User: The target is NrdH-redoxin from Actinomycetota, and the binder is a nanobody.

Target sequence: MTCAPPTEIVVYWRPGCLFCSSLLRQLDGRGVPHCRVDIRQDPDGAARVRSVANGNETVPTVGIGPVMLVNPDIHTVLAAATEHVPHAVPDGYEPPQPGRFGRWLLSKLSGTPST

Starting design: EVQLLESGGGEVQPGGSLRLSCAASGFTISNYDMSWYRQAPGKQREWVSTINTGGGTYYAESVKGRFTISRDNAKNTLYLQMSSLRAEDTAVYYCAAGRRVRGPGGRYYVLYYDYWGQGTLVTVKP

In silico complex, binder last:
Amino acid sequence: MTCAPPTEIVVYWRPGCLFCSSLLRQLDGRGVPHCRVDIRQDPDGAARVRSVANGNETVPTVGIGPVMLVNPDIHTVLAAATEHVPHAVPDGYEPPQPGRFGRWLLSKLSGTPST
Amino acid sequence: EVQLLESGGGEVQPGGSLRLSCAASGFTISNYDMSWYRQAPGKQREWVSTINTGGGTYYAESVKGRFTISRDNAKNTLYLQMSSLRAEDTAVYYCAAGRRVRGPGGRYYVLYYDYWGQGTLVTVKP
């Protein structure tokens, strides 16, 4: 299935993947627009996943603008979407802290708690 | 500061070759996943190729067998050797650097920071 503009959240998945089903259900339940790429039927999708997962076809993998997330949870997807594709985030979604994705990233780069 | 400067674009005939370069400063490219993207007029930017920190190379199916990604650590420069060019390869080509980080719960993420140069235009004549 080919993703079409303006969808900017792309979920790479395969049938039978429980983590994929869980993530996709949560995106649907929150009304988050996204495109689904079945990597068993889309060789370009499989190649893209392998390019970010050290040659493995690890799913779910989520593309959000310039960011690729391997096996993310819903909160990481929404945080990245707020930062990079805010128009795809449901109205009224408020991160619990300013730039939650940015603070999580900053915490990985320093040792200092971000606030 | 991270800077990326793409060069090497130009006009070529169908079947021709070009080599694109991406000179990096402010970081060592061998420590990053380095990628090429392209954007044709009226289309979304699309991924072309990646070389990861371990030297593994990956390609979009549309360019596999025709394009070769490589790097020169001594010059801190990423390359894209393009051969057998077609009209559909006409686009502005961009390079990008991706940092790998561990996420919550031991998850694994690749974060491409938006360090884009002006791009370099490749035009394949009809």

How does this design sit on the target?

Model: Its framework and CDR2 lie against a target helix: binder Tyr37 hydrogen-bonds to target Arg48, while binder Trp47 and Tyr58 gather around target Ser51. The long CDR3 loop pairs with a target strand, forming backbone hydrogen bonds from binder Tyr108 and Val110 to target Val70 and Met68.

Every structure here is a model, and every binding effect is computed from such models, not measured. Numbering runs sequentially along each chain, without an antibody scheme.

User: What does Gly103Ser in CDR3 do?

Model: It is predicted to diminish binding. The glycine has no consistent target contact, and the serine variant cannot be placed reliably, so contacts offer no explanation. The starting sequence remains the working design.

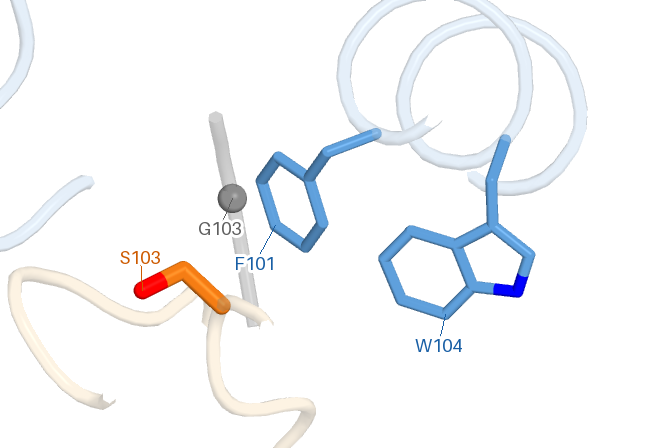
Gly103Ser near target Phe101 and Trp104, with the old residue gray, the new one orange and target residues blue. Dashes in these pictures mark polar contacts in a single prediction; the description keeps to bonds found in a majority of the models.

User: And Tyr58Ser in CDR2?

Model: Computed binding goes down sharply. The tyrosine rests against target Arg50, Ser51 and Gly55 and hydrogen-bonds to that glycine's backbone. The variant's placement is uncertain, but serine is probably too small to cover this patch. Tyrosine stays.

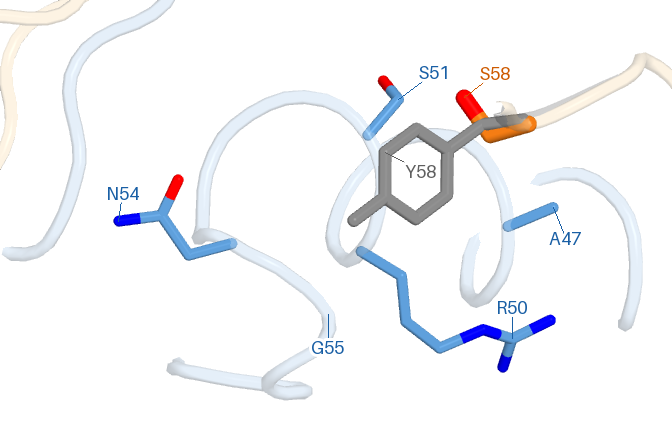
Tyr58Ser laid onto the earlier pose, with target Ala47, Arg50, Ser51, Asn54 and Gly55.

User: What about Arg99Gln + Tyr109Leu + Leu111Ser in CDR3?

Model: Predicted affinity rises, and this becomes the working design. Binder position 99 lets go of target Leu109. Binder position 109 trades contacts with target Leu69, Pro72 and Thr76 for packing and a backbone hydrogen bond with Val70. Binder position 111 leaves target Phe101 and Leu105 to touch Val52 and pair with the Met68 backbone.

The pose shifts, bringing binder Val110 onto target Leu69. The strand pairing seems to slide by one residue, though no single edit can take the credit.

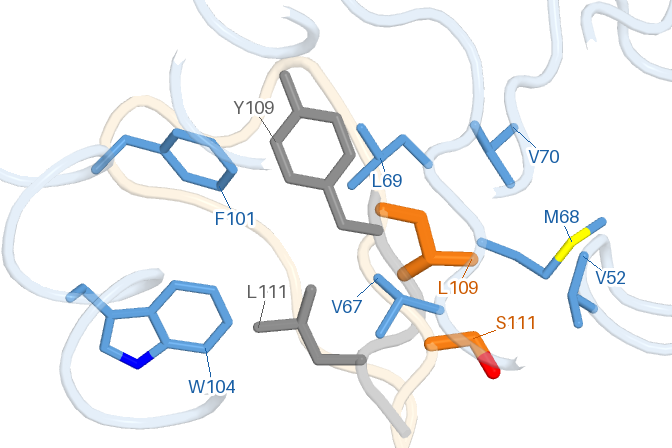
Tyr109Leu and Leu111Ser with target Val52, Val67 through Val70, Phe101 and Trp104.

User: How does Gly103Ser fare on this background?

Model: Here it is predicted to boost binding, and it is kept. The glycine only grazes target Phe101, whereas serine settles against the ring. Binder Arg107 also gains contact with target Asp73, and binder Tyr108 a hydrogen bond to target Thr76. The shifted loop may now have room for a small side chain.

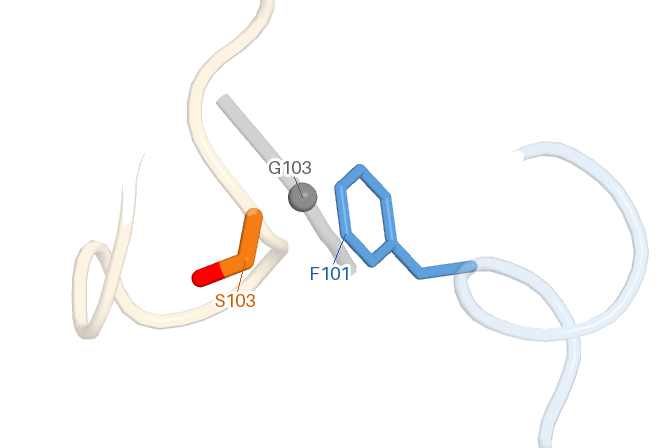
Gly103Ser beside target Phe101.

User: What happens with Tyr108Gln?

Model: Predicted binding is much stronger, so glutamine joins the working design. Like tyrosine, it touches target Pro72 and hydrogen-bonds to Thr76. It gives up target Phe101 but adds hydrogen bonds to both the backbone and side chain of Asp73, which binder Arg107 releases. A flexible amide that can donate and accept hydrogen bonds plausibly suits this polar patch.

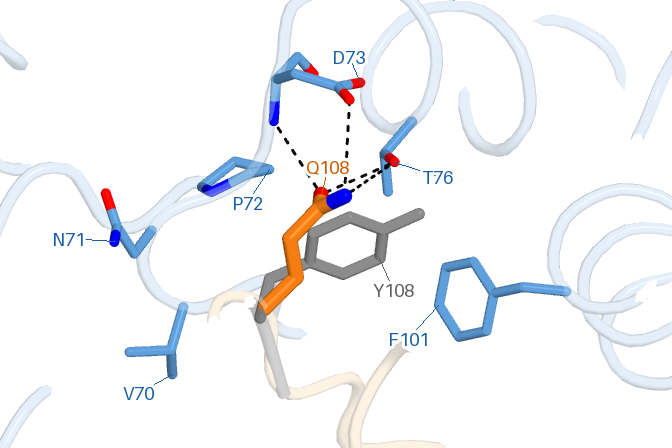
Tyr108Gln with target Val70 through Asp73, Thr76 and Phe101.

User: And Val101Ala + Leu109Met + Ser111Lys?

Model: The combination underperforms badly in silico and is dropped. Alanine still touches target Trp104, methionine retains the contacts with target Val70, and lysine keeps serine's contacts while adding packing against target Met68. These contacts do not account for the loss.

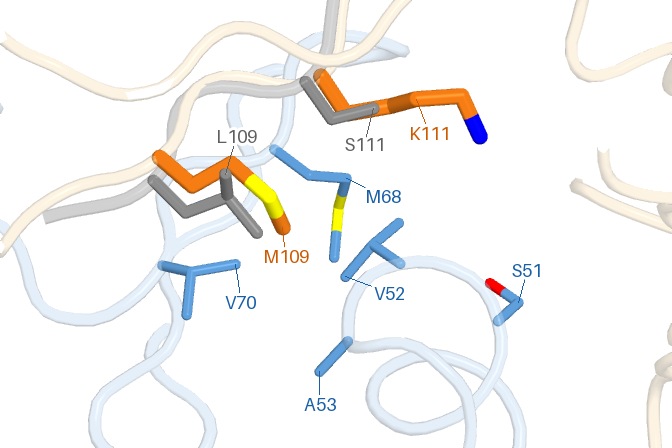
Leu109Met and Ser111Lys with target Ser51, Val52, Ala53, Met68 and Val70.

User: What does Ser103Asn do?

Model: Predicted affinity falls, so serine stays. Both residues lie against target Phe101, leaving the cause unclear. The larger amide may fit less comfortably beside the ring.

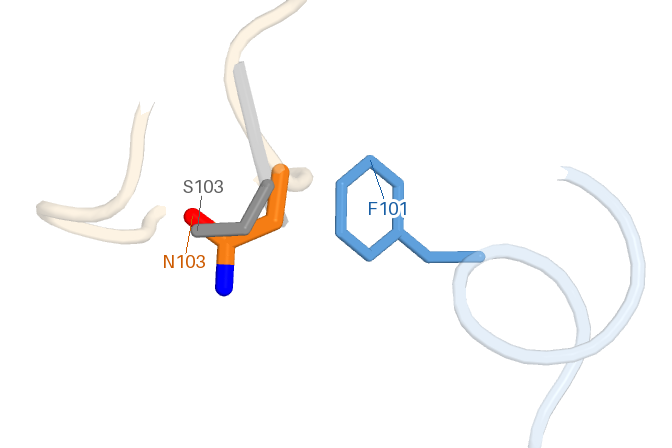
Ser103Asn beside target Phe101.

User: How about Val101Ser + Ser103Val + Ser111Asp?

Model: Predicted binding is far weaker, and none of these edits is kept. In the working design, these positions meet target Trp104, Phe101, and Val52 with Met68, respectively. The variant has no dependable pose to compare. A charge near the paired strand could be costly, but this step cannot separate the edits.

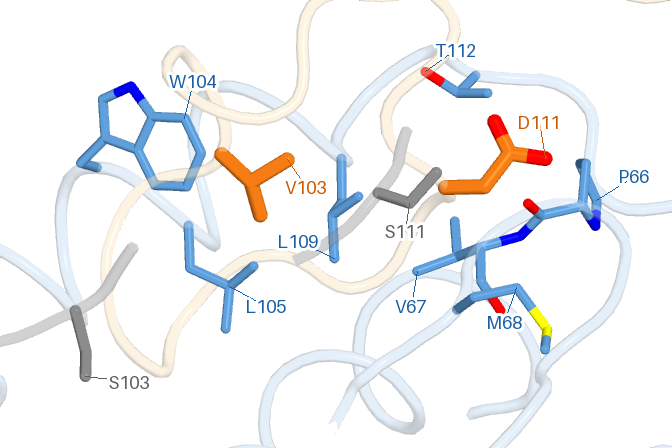
Ser111Asp and Ser103Val laid onto the earlier pose, with target residues including Pro66, Met68, Trp104 and Leu105.

User: What comes of Arg100Ser + Pro104Tyr + Leu109Arg?

Model: Computed binding goes down steeply, leaving the working design as it is. The binder adopts a different pose. Its position 100 still touches target Val52 but loses the hydrogen bond to Asn54. Its positions 104 and 109 lose target Phe101 and Val70, respectively, without finding stable partners. Any of these losses could contribute.

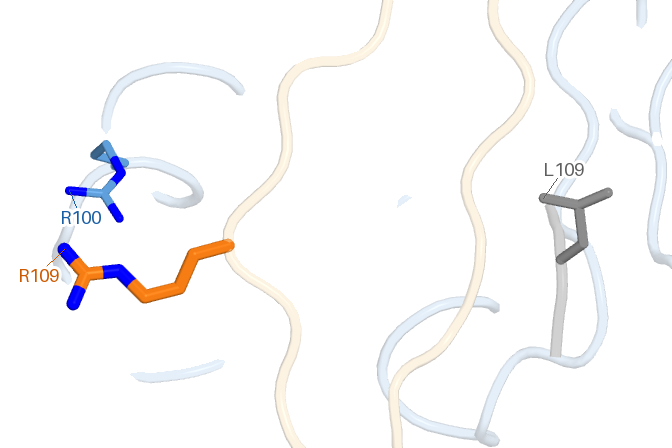
Leu109Arg near the target's Arg100, with the old binder laid onto the new pose.

User: And Val101Asp?

Model: It is predicted to diminish binding greatly, so valine stays. Valine leans on target Trp104, while the aspartate variant yields no trustworthy placement. A likely reason is the cost of stripping water from a carboxylate beside a largely nonpolar ring.

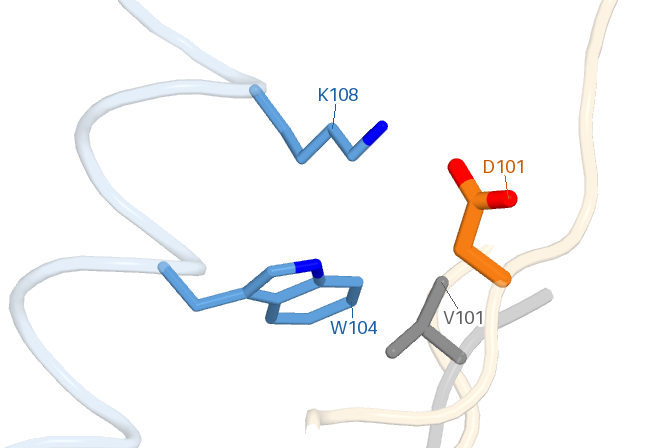
Val101Asp with target Trp104 and Lys108.

User: What about Val101Ala alone?

Model: Computed binding is essentially unchanged, and the working design keeps valine. Alanine preserves the contact with target Trp104, so a small nonpolar group appears sufficient. This suggests that the earlier loss with Val101Ala + Leu109Met + Ser111Lys involves one or both of the other edits.

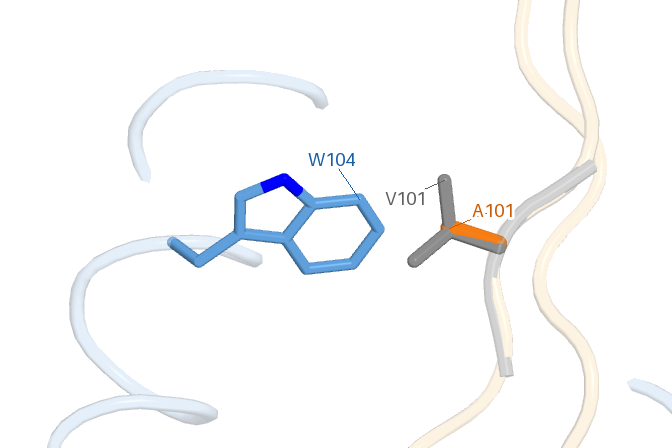
Val101Ala beside target Trp104.

User: How does Leu109Phe fare?

Model: Predicted affinity falls a long way, and leucine is retained. Both residues touch target Val70 and form the same backbone hydrogen bond, so the contacts leave this unexplained. A rigid aromatic ring may fit poorly beside the strand.

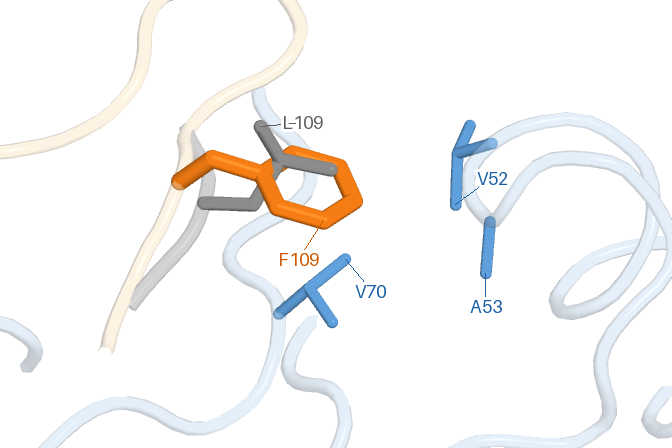
Leu109Phe with target Val52, Ala53 and Val70.

User: What does Arg100Leu do?

Model: It underperforms by a wide margin in silico and is set aside. Arginine lies against target Val52 and hydrogen-bonds to Asn54, whereas leucine only brushes the valine and has no polar tip. Binder Glu61 gains a salt bridge to target Arg50, but binder Tyr37, Tyr113 and Trp116 all lose target Pro66. The arginine may therefore help seat the wider interface.

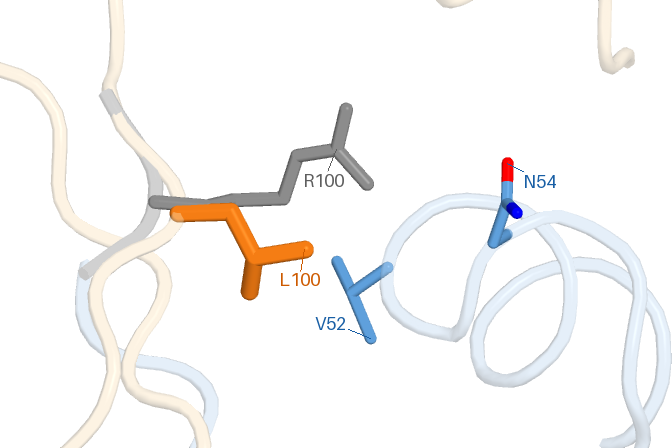
Arg100Leu with target Val52 and Asn54.

User: And Gln108Asn?

Model: Predicted binding is much weaker, so glutamine stays. Asparagine loses the hydrogen bonds to target Asp73 and Thr76 and merely skims that patch. Its amide sits on a chain one carbon shorter, which suggests that reach matters. New contacts from binder Ser103 and Pro104 to target Trp104 do not compensate.

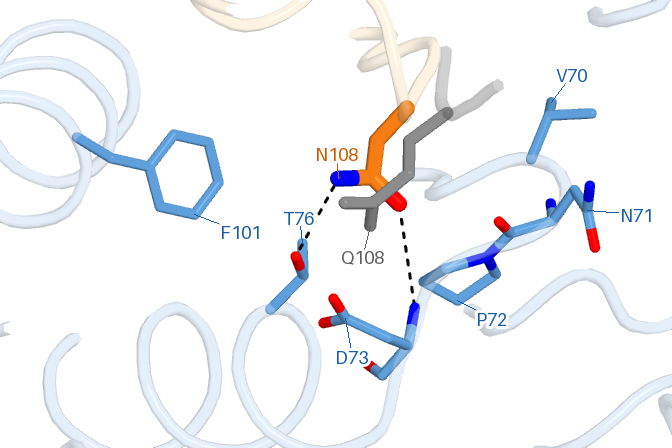
Gln108Asn with target Val70 through Asp73, Thr76 and Phe101.

User: What happens with Pro104Phe + Leu109Met + Val110Phe?

Model: Computed binding goes down heavily, and the edits are discarded. In the working design, binder Pro104 meets target Phe101, binder Leu109 pairs with target Val70, and binder Val110 touches target Leu69 and Leu105. The variant's pose is unresolved. Two added rings might crowd the interface, but no edit can be singled out.

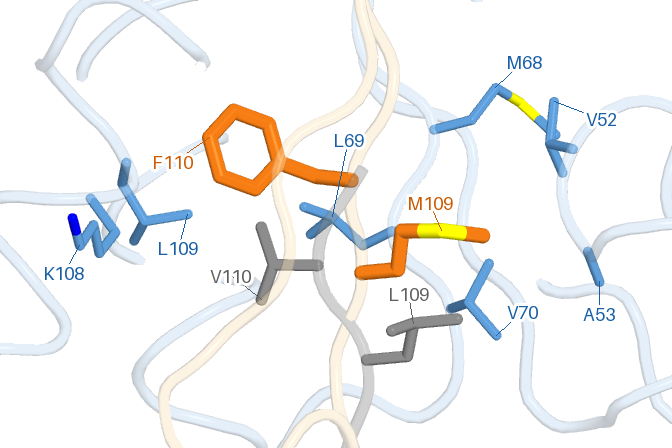
Val110Phe and Leu109Met with target residues including Val52, Met68 through Val70, and Lys108.

User: Which design is best overall?

Model: It is the one carrying Arg99Gln + Gly103Ser + Tyr108Gln + Tyr109Leu + Leu111Ser. Its predicted binding is far stronger than the starting design's, and its interface is modelled with confidence.

Final design: EVQLLESGGGEVQPGGSLRLSCAASGFTISNYDMSWYRQAPGKQREWVSTINTGGGTYYAESVKGRFTISRDNAKNTLYLQMSSLRAEDTAVYYCAAGQRVRSPGGRQLVSYYDYWGQGTLVTVKP

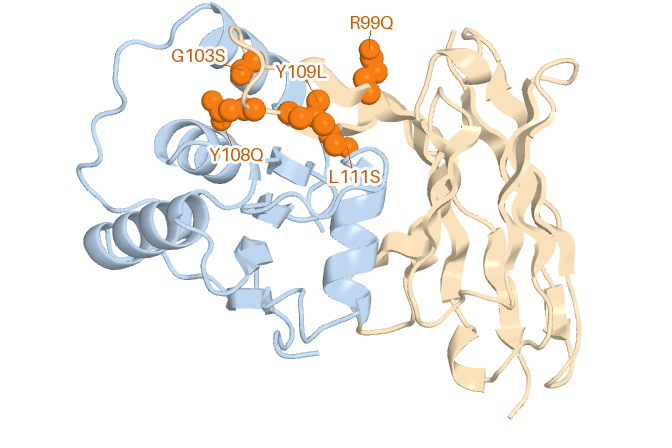
The whole final complex, with the target pale blue, the binder pale orange and side chains that differ from the start as orange spheres.

User: What does this target want from a binder?

Model: The predictions favor a CDR3 whose positions 109 and 111 pair with the backbone of target Val70 and Met68. Leucine and serine are the best combination tried there, with binder Val110 between them meeting target Leu69 and Leu105.

They also favor long polar side chains on either side of that pairing: binder Gln108 reaching target Asp73 and Thr76, and binder Arg100 reaching target Asn54. Small residues suit the target's aromatic patch, with valine or alanine at binder position 101 against target Trp104 and, once the loop has shifted, serine at binder position 103 against target Phe101. Binder Tyr58 supplies a broad ring and a hydrogen bond around target Ser51 and Gly55. Binder Tyr37 and Trp47 contact the same helix, though no step tests them.

On the binder, the predictions argue against shrinking Tyr58, shortening Gln108, making Arg100 nonpolar, enlarging Ser103, or placing an acid at 101 or an aromatic ring at 109. They also favor revisiting an edit after the pose shifts, since its effect can reverse.